A nanobody against MAD1 from Vairimorpha

One leucine in a strand of MAD1 meets this nanobody in two ways: its backbone hydrogen-bonds to the binder's CDR2, while its side chain joins a hydrophobic patch shared with a neighboring helix. The target is the spindle assembly checkpoint component MAD1 from Vairimorpha, and the binder is a 116-residue VHH. All structures and outcomes here are computed, with the modelled interface standing in for measurement.

Target sequence: MTSPLASITTDFENLKEYFIKYKKYITGILGYKIDLKDDKIILSSLYSFDSEDLLIFNINKENLELVNNSFASQFNNEIQIYLIKGGSVPAFLSAVTLNLFNQKTFT

Starting nanobody: EVQLQASGGGLVQAGGSLRLSCAASRSISGFRSMGWYRQAPGKQRELVASITIFGIIFYPDSVKGRFAISRDNAENTVYLQMNSLKPEDTAVYYCNTYTPSGRQFWGQGTQVTVSS

In silico complex, binder last:
Amino acid sequence: MTSPLASITTDFENLKEYFIKYKKYITGILGYKIDLKDDKIILSSLYSFDSEDLLIFNINKENLELVNNSFASQFNNEIQIYLIKGGSVPAFLSAVTLNLFNQKTFT
Amino acid sequence: EVQLQASGGGLVQAGGSLRLSCAASRSISGFRSMGWYRQAPGKQRELVASITIFGIIFYPDSVKGRFAISRDNAENTVYLQMNSLKPEDTAVYYCNTYTPSGRQFWGQGTQVTVSS
Repeated sequence: MTSPLASITTDFENLKEYFIKYKKYITGILGYKIDLKDDKIILSSLYSFDSEDLLIFNINKENLELVNNSFASQFNNEIQIYLIKGGSVPAFLSAVTLNLFNQKTFT
Repeated sequence: EVQLQASGGGLVQAGGSLRLSCAASRSISGFRSMGWYRQAPGKQRELVASITIFGIIFYPDSVKGRFAISRDNAENTVYLQMNSLKPEDTAVYYCNTYTPSGRQFWGQGTQVTVSS
């Protein structure tokens, strides 16, 4: 009979490994690595040119605010069309992905 | 058809605060987004704040940290809280909305004047 501590430690390591694998697949499917840190949701596109090229949403209780940092400002057209007019974060993120993919692939 | 009525403008000293209201003639619960724009004399109309149906907010750098947009679907009203006002914020402020079909409607403007 394994000790309760040894069983809990093994379950934790199994869960950790499963989560890492799951997160890897979600990143590959959606095209963004997503981190939650403090009061921020930080998205890093698979197609970004620089590790500092991040989309950041500040968490303000019930709302999310897209931070207009230098990287986000490059996508002012996509912000106007898909976020402001369209009211859709998924459409906005897809448009950013397509823009970055095109820059890396067809330039 | 949607009619938007903006109010709450006025004369205020620099560093002061104002709260603008935009009342809609019908339910706004299904509208994609609502926002505030401003236009100073001789300048183009510019976005000040936007909020989507899902509570996603965007501010341009010029008002970041000073203005706060909110949306009250029960009152069919969108608010703009303006703090730490500067003379550069002097403009006519307009609210607008994008309907579920993507049509845009504008309210009448309300004058905000910030004196030094």

Numbering runs sequentially along each chain, without an antibody scheme. The leucine is the target's Leu64, and every edit is made to the nanobody.

The first round is I56M, in CDR2, where the isoleucine rests against the target's Leu64, Leu83 and Val89. Computed binding goes down. Methionine keeps all three and reaches the target's Phe57 as well, so the cost may lie in trading a rigid, beta-branched side chain for a flexible one.

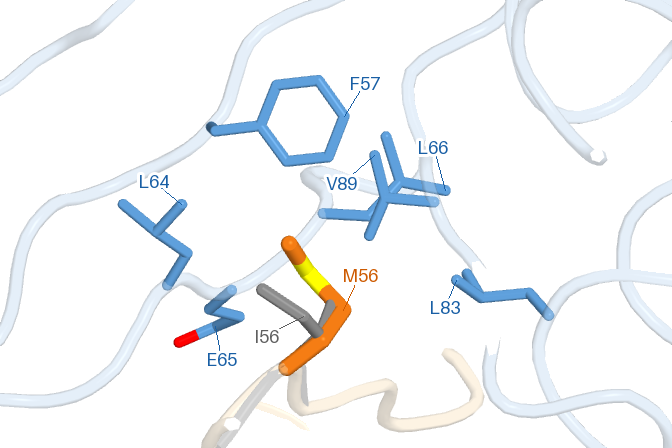
I56M, with the old side chain in gray, the new in orange and target residues, including Phe57, Leu64, Leu83 and Val89, in blue. Each close-up shows one of several predicted models, with close polar atoms joined by dashes; only those that persist from model to model count as bonds in the text.

Still on the starting design, Y59I replaces a CDR2 tyrosine lying against the target's Glu65. The result is a predicted loss. Isoleucine only grazes the glutamate, probably lacking the ring's reach. Elsewhere, the binder's Ile56 gains the target's Phe57, and its Tyr98 leaves the target's Ile84.

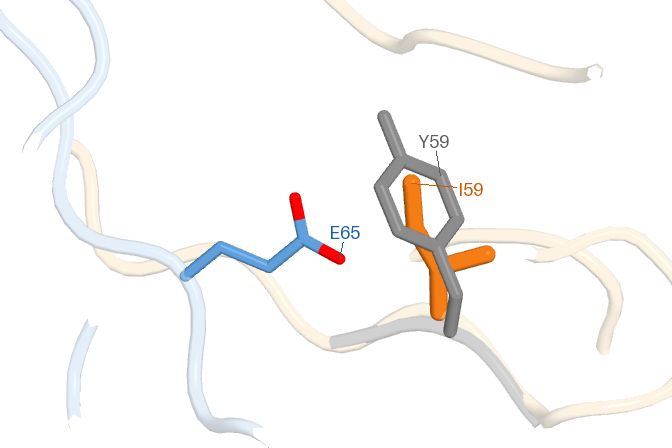
Y59I beside the target's Glu65.

R32K changes a CDR1 arginine that leans on the target's Gly86. Computed binding holds about level, and arginine stays. Lysine makes the same contact, suggesting that either long, basic side chain serves.

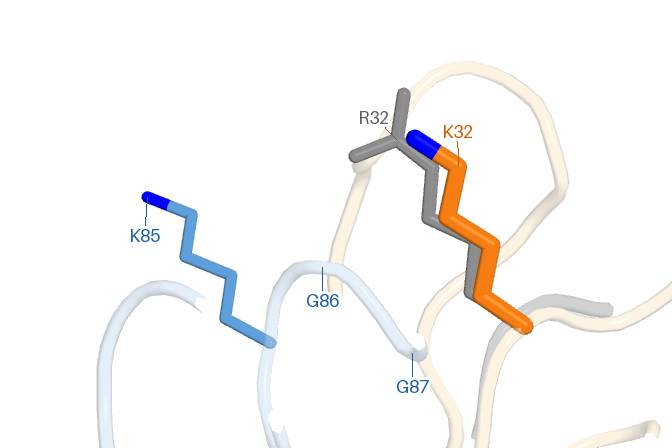
R32K with the target's Lys85, Gly86 and Gly87.

Next comes I57H. This CDR2 isoleucine touches the target's Asn63 and Glu65, and its backbone hydrogen-bonds to those of Leu64 and Leu66. The predicted loss is large, and the complex cannot be modelled reliably. Histidine may favor the extended backbone less, weakening the pairing with the target's strand.

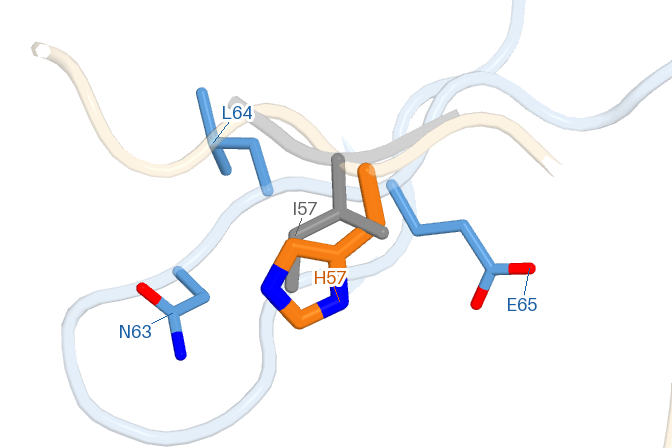
I57H with the target's Asn63, Leu64 and Glu65.

I57T puts threonine in place of that same strand-pairing isoleucine. Predicted binding is essentially unchanged, and the edit is not kept. The backbone bonds and Asn63 contact survive, while the Glu65 contact goes, as do those from the binder's Ile56 to Leu83 and Tyr98 to Ile84. Threonine is also beta-branched, so shape seems to matter more here than hydrophobicity.

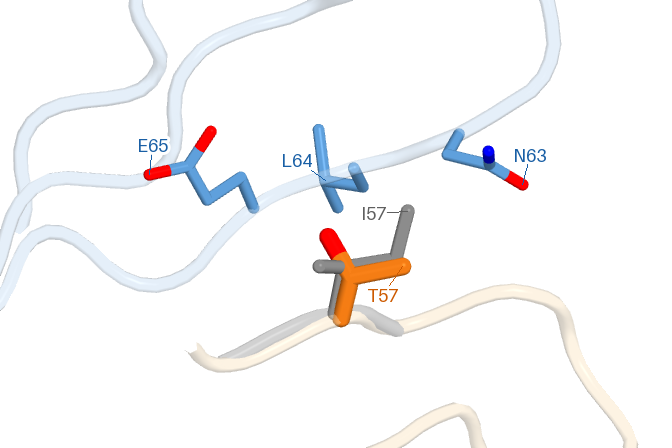
I57T with the target's Asn63, Leu64 and Glu65.

In F58Q, the residue replaced is a CDR2 phenylalanine spanning the target's Leu66, Asn68 and Ile79. Computed binding falls sharply, with no dependable placement of the nanobody. A polar amide is presumably a poor substitute for a ring covering nonpolar surface between strand and helix.

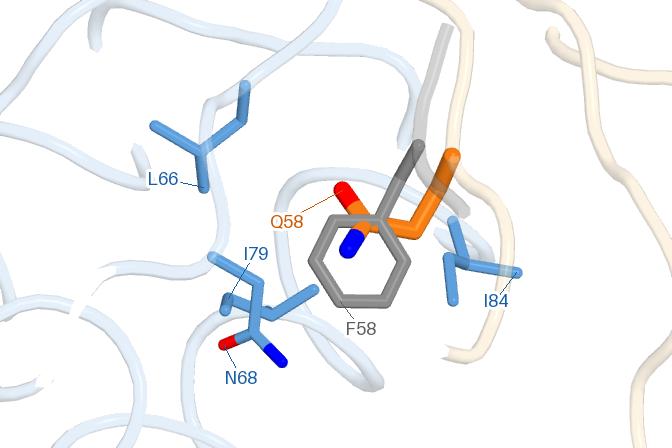
F58Q among the target's Leu66, Asn68, Ile79 and Ile84.

Y98E moves to CDR3, where the tyrosine lies across the target's helical Ile84 and Lys85. This is expected to be a much weaker binder, and its position on the target is uncertain. Glutamate might pair with the lysine in principle, but that apparently cannot replace the ring's packing.

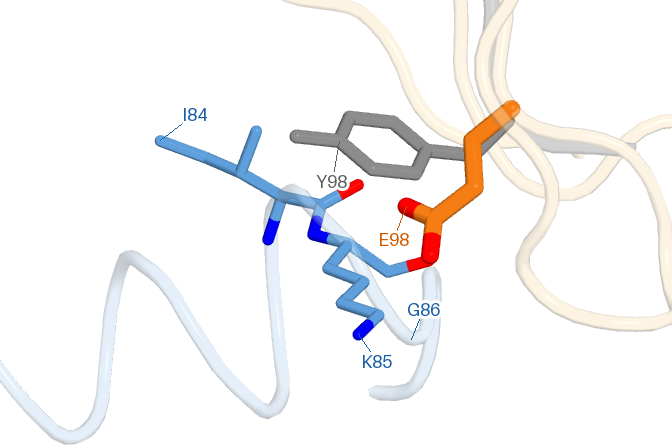
Y98E laid onto the earlier design's pose, with the target's Ile84, Lys85 and Gly86.

S33E alters a CDR1 serine that hydrogen-bonds to the backbone of the target's Ile84. A large predicted loss follows, without a trustworthy model of the complex. Glutamate is longer and cannot donate a hydrogen bond, so it probably suits this close approach badly.

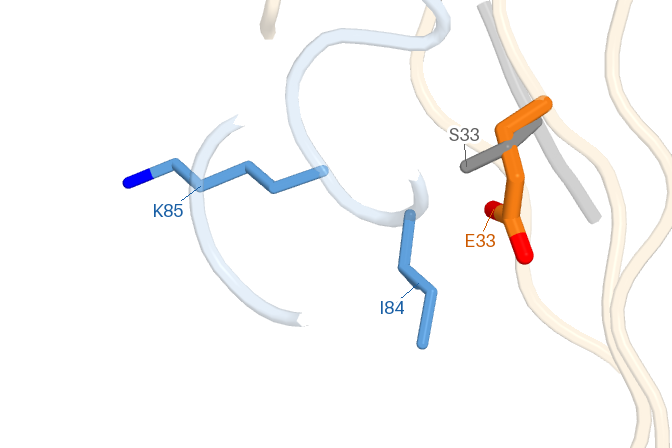
S33E near the target's Ile84 and Lys85.

Y98D swaps the tyrosine over the target's Ile84 and Lys85 for aspartate. Computed binding drops steeply, and again no reliable arrangement emerges. Both acids remove the ring and may bring negative charge close to the carbonyl oxygens at the helix end.

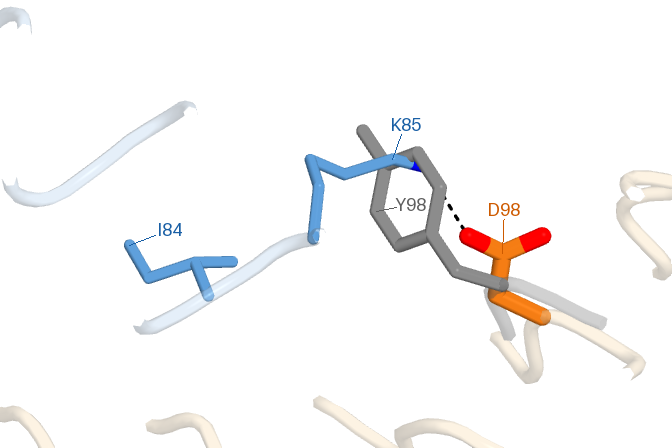
Y98D near the target's Ile84 and Lys85.

G55N adds a side chain to the CDR2 glycine whose backbone bonds to the target's Leu64. Computed binding goes up, and this becomes the working design. Asparagine keeps that bond and settles against the target's Asn63. The binder's Ile56 also picks up the target's Phe57, and framework Asp61 hydrogen-bonds to the target's Asn68, so the whole segment may be better seated.

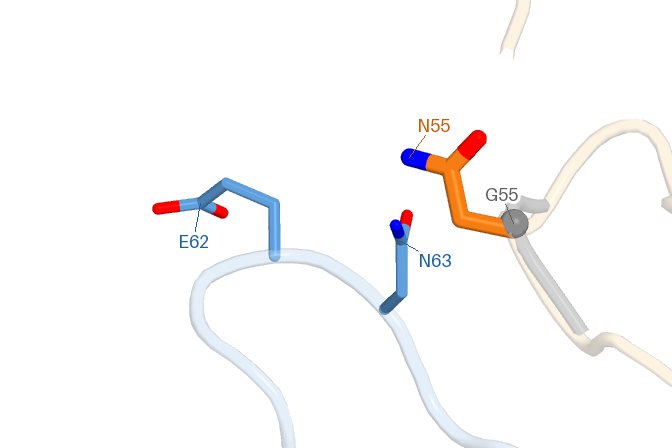
G55N with the target's Glu62 and Asn63.

N55A trims that asparagine, with its Asn63 contact and backbone bond to Leu64, to alanine. The predicted loss is large, so asparagine stays. Both contacts persist and therefore do not explain the drop. Glycine and asparagine readily adopt turn conformations that alanine resists, which could account for all three residues' behavior.

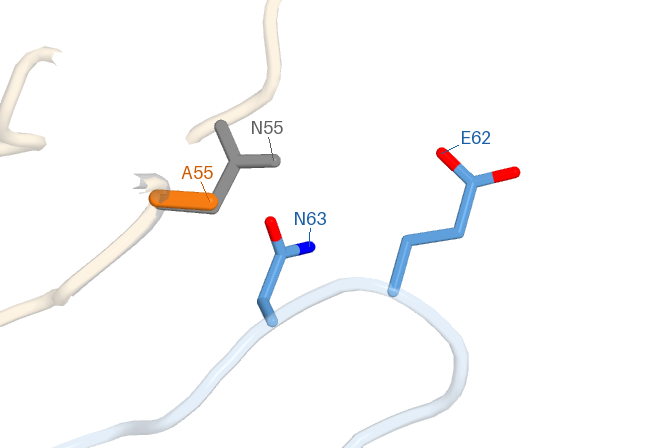
N55A with the target's Glu62 and Asn63.

I57T returns, now alongside Asn55, again replacing the isoleucine that touches the target's Asn63 and Glu65. Computed binding scarcely moves, and isoleucine remains. Threonine preserves the strand pairing and adds a hydrogen bond to the Leu64 backbone, perhaps offsetting the lost Glu65 contact and the lost bond from the binder's Asp61 to Asn68.

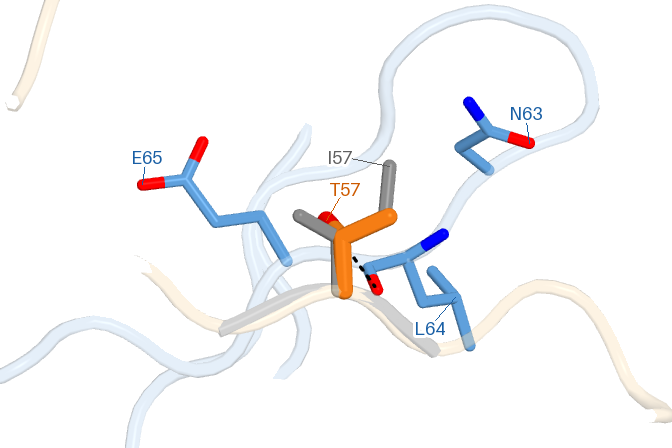
I57T in the Asn55 design, with the target's Asn63, Leu64 and Glu65.

I56L shifts the branch point of the isoleucine now touching the target's Phe57, Leu64, Leu83 and Val89. The variant is expected to be a weaker binder. Leucine keeps these partners and adds Glu65, but the binder's Ser50 loses Ile84 and its Asp61 loses Asn68. Like methionine, it lacks a beta branch and may nudge the interface out of line.

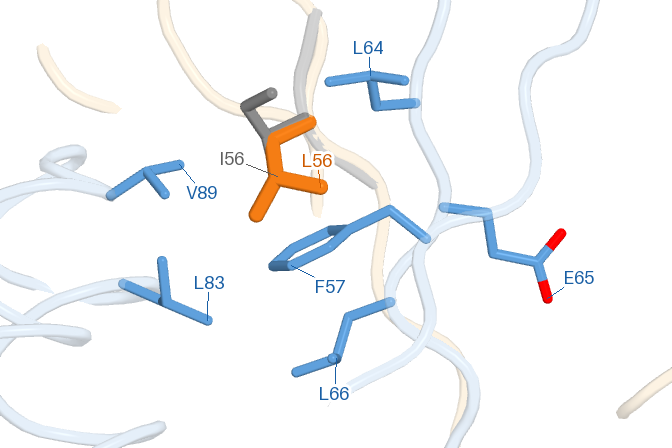
I56L among the target's Phe57, Leu64, Glu65, Leu66, Leu83 and Val89.

I56V takes one carbon off the same isoleucine in that hydrophobic patch. This brings a predicted gain, and valine joins Asn55 in the working design. It gives up Leu83 but retains the target's Phe57, Leu64 and Val89. A compact, beta-branched residue probably fills the space without straining the strand pairing.

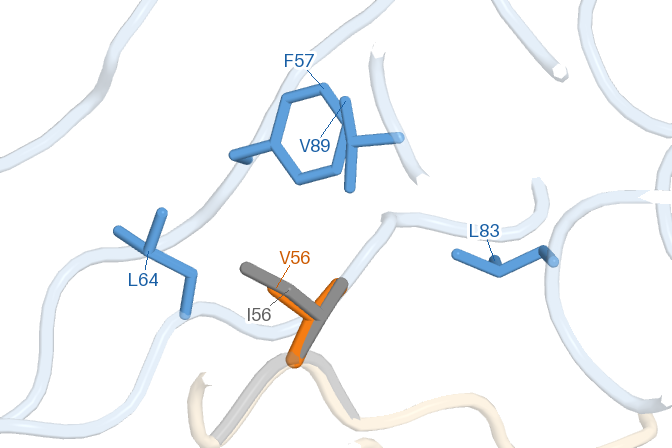
I56V among the target's Phe57, Leu64, Leu83 and Val89.

Y98S replaces the CDR3 tyrosine, which in the working design rests on the target's Lys85 alone. Computed binding goes down. Serine hydrogen-bonds to the Lys85 backbone, and the binder's Phe58 reaches Ile84, but these seemingly fall short of the ring's contribution. The milder loss than with the acids, though on a different background, fits an extra penalty for negative charge.

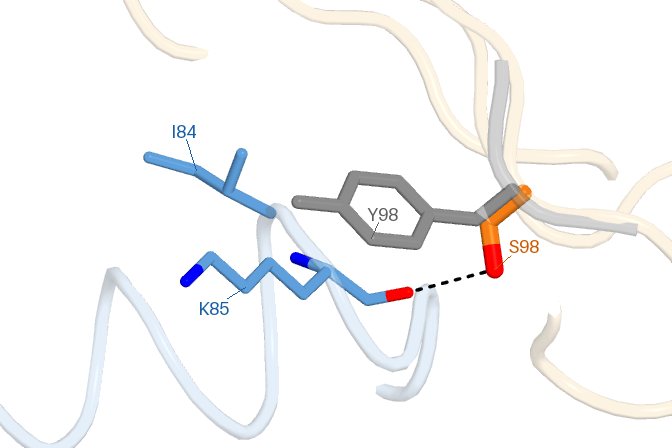
Y98S near the target's Ile84 and Lys85.

With Y59H, a smaller ring takes the place of the tyrosine against the target's Glu65. The prediction is a weaker binder. Histidine forms a hydrogen bond to the glutamate in place of the packing. Together with the isoleucine result, this suggests that tyrosine's broad face is what counts.

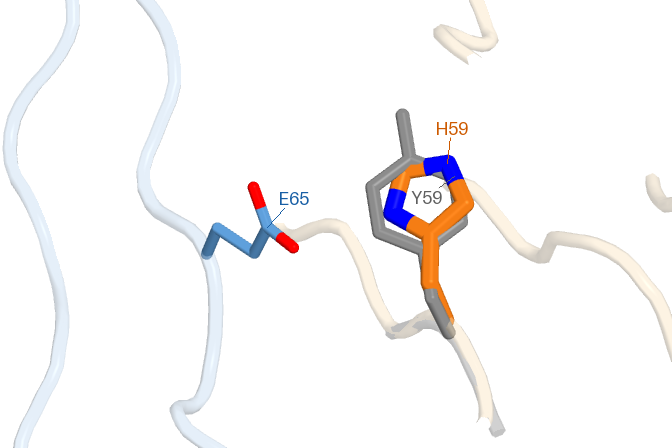
Y59H beside the target's Glu65.

S33N exchanges the serine bonded to the target's Ile84 backbone for asparagine. It yields a predicted loss. The hydrogen bond remains and packing against Ile84 is added, so the contacts offer no clear cause. As with glutamate, the larger side chain may crowd the spot.

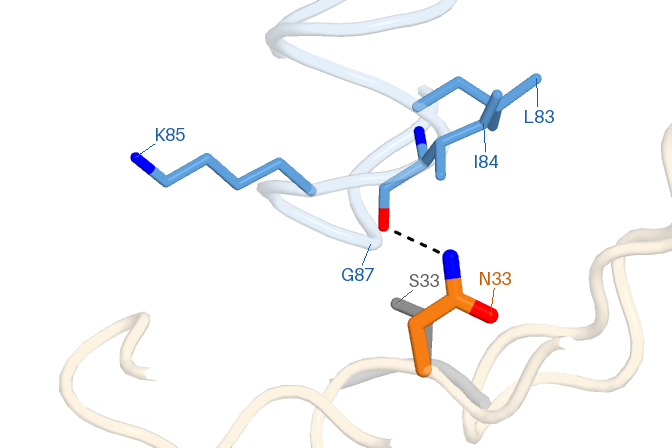
S33N with the target's Leu83, Ile84, Lys85 and Gly87.

I53R changes a CDR2 isoleucine that only brushes the target's Gly87. Computed binding rises, and the edit is carried forward. Arginine makes no lasting contact with the target, leaving the gain unexplained by direct interactions. A charged residue may simply suit this peripheral position better than a hydrophobic one.

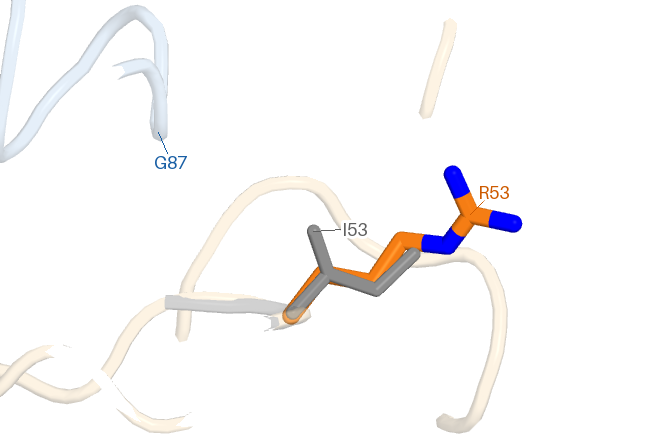
I53R near the target's Gly87.

The best design overall is I53R+G55N+I56V, with all three edits in CDR2. It has a confidently modelled interface and is expected to be a much stronger binder than the start.

Final nanobody: EVQLQASGGGLVQAGGSLRLSCAASRSISGFRSMGWYRQAPGKQRELVASITRFNVIFYPDSVKGRFAISRDNAENTVYLQMNSLKPEDTAVYYCNTYTPSGRQFWGQGTQVTVSS

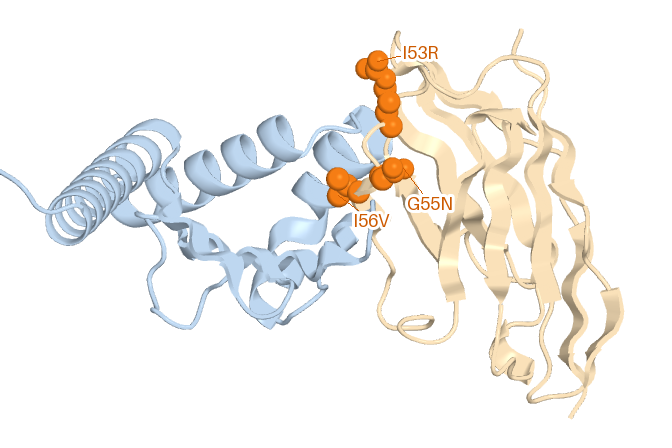
The final complex, with the target in pale blue, the binder in pale orange and the changed side chains as orange spheres.

For this target, the predictions favor a CDR2 whose positions 55 and 57 pair backbone to backbone with the target's Leu64 and Leu66. That segment does best with asparagine at 55, a small beta-branched hydrophobe at 56 facing the target's Phe57, Leu64 and Val89, and isoleucine or threonine at 57. They also favor three aromatic residues on the binder: Phe58 over Leu66 and Ile79, Tyr59 against Glu65, and Tyr98 across Ile84 and Lys85. Position 33 prefers a small serine bonding to the Ile84 backbone. At the rim, 32 accepts arginine or lysine, and 53 prefers arginine to isoleucine.

The predictions argue against acids at 33 or 98, asparagine at 33, alanine at 55, methionine or leucine at 56, histidine at 57, and every replacement tried for the three aromatic residues. On this surface, an added contact often comes with weaker computed binding, so fit appears to matter more than reach.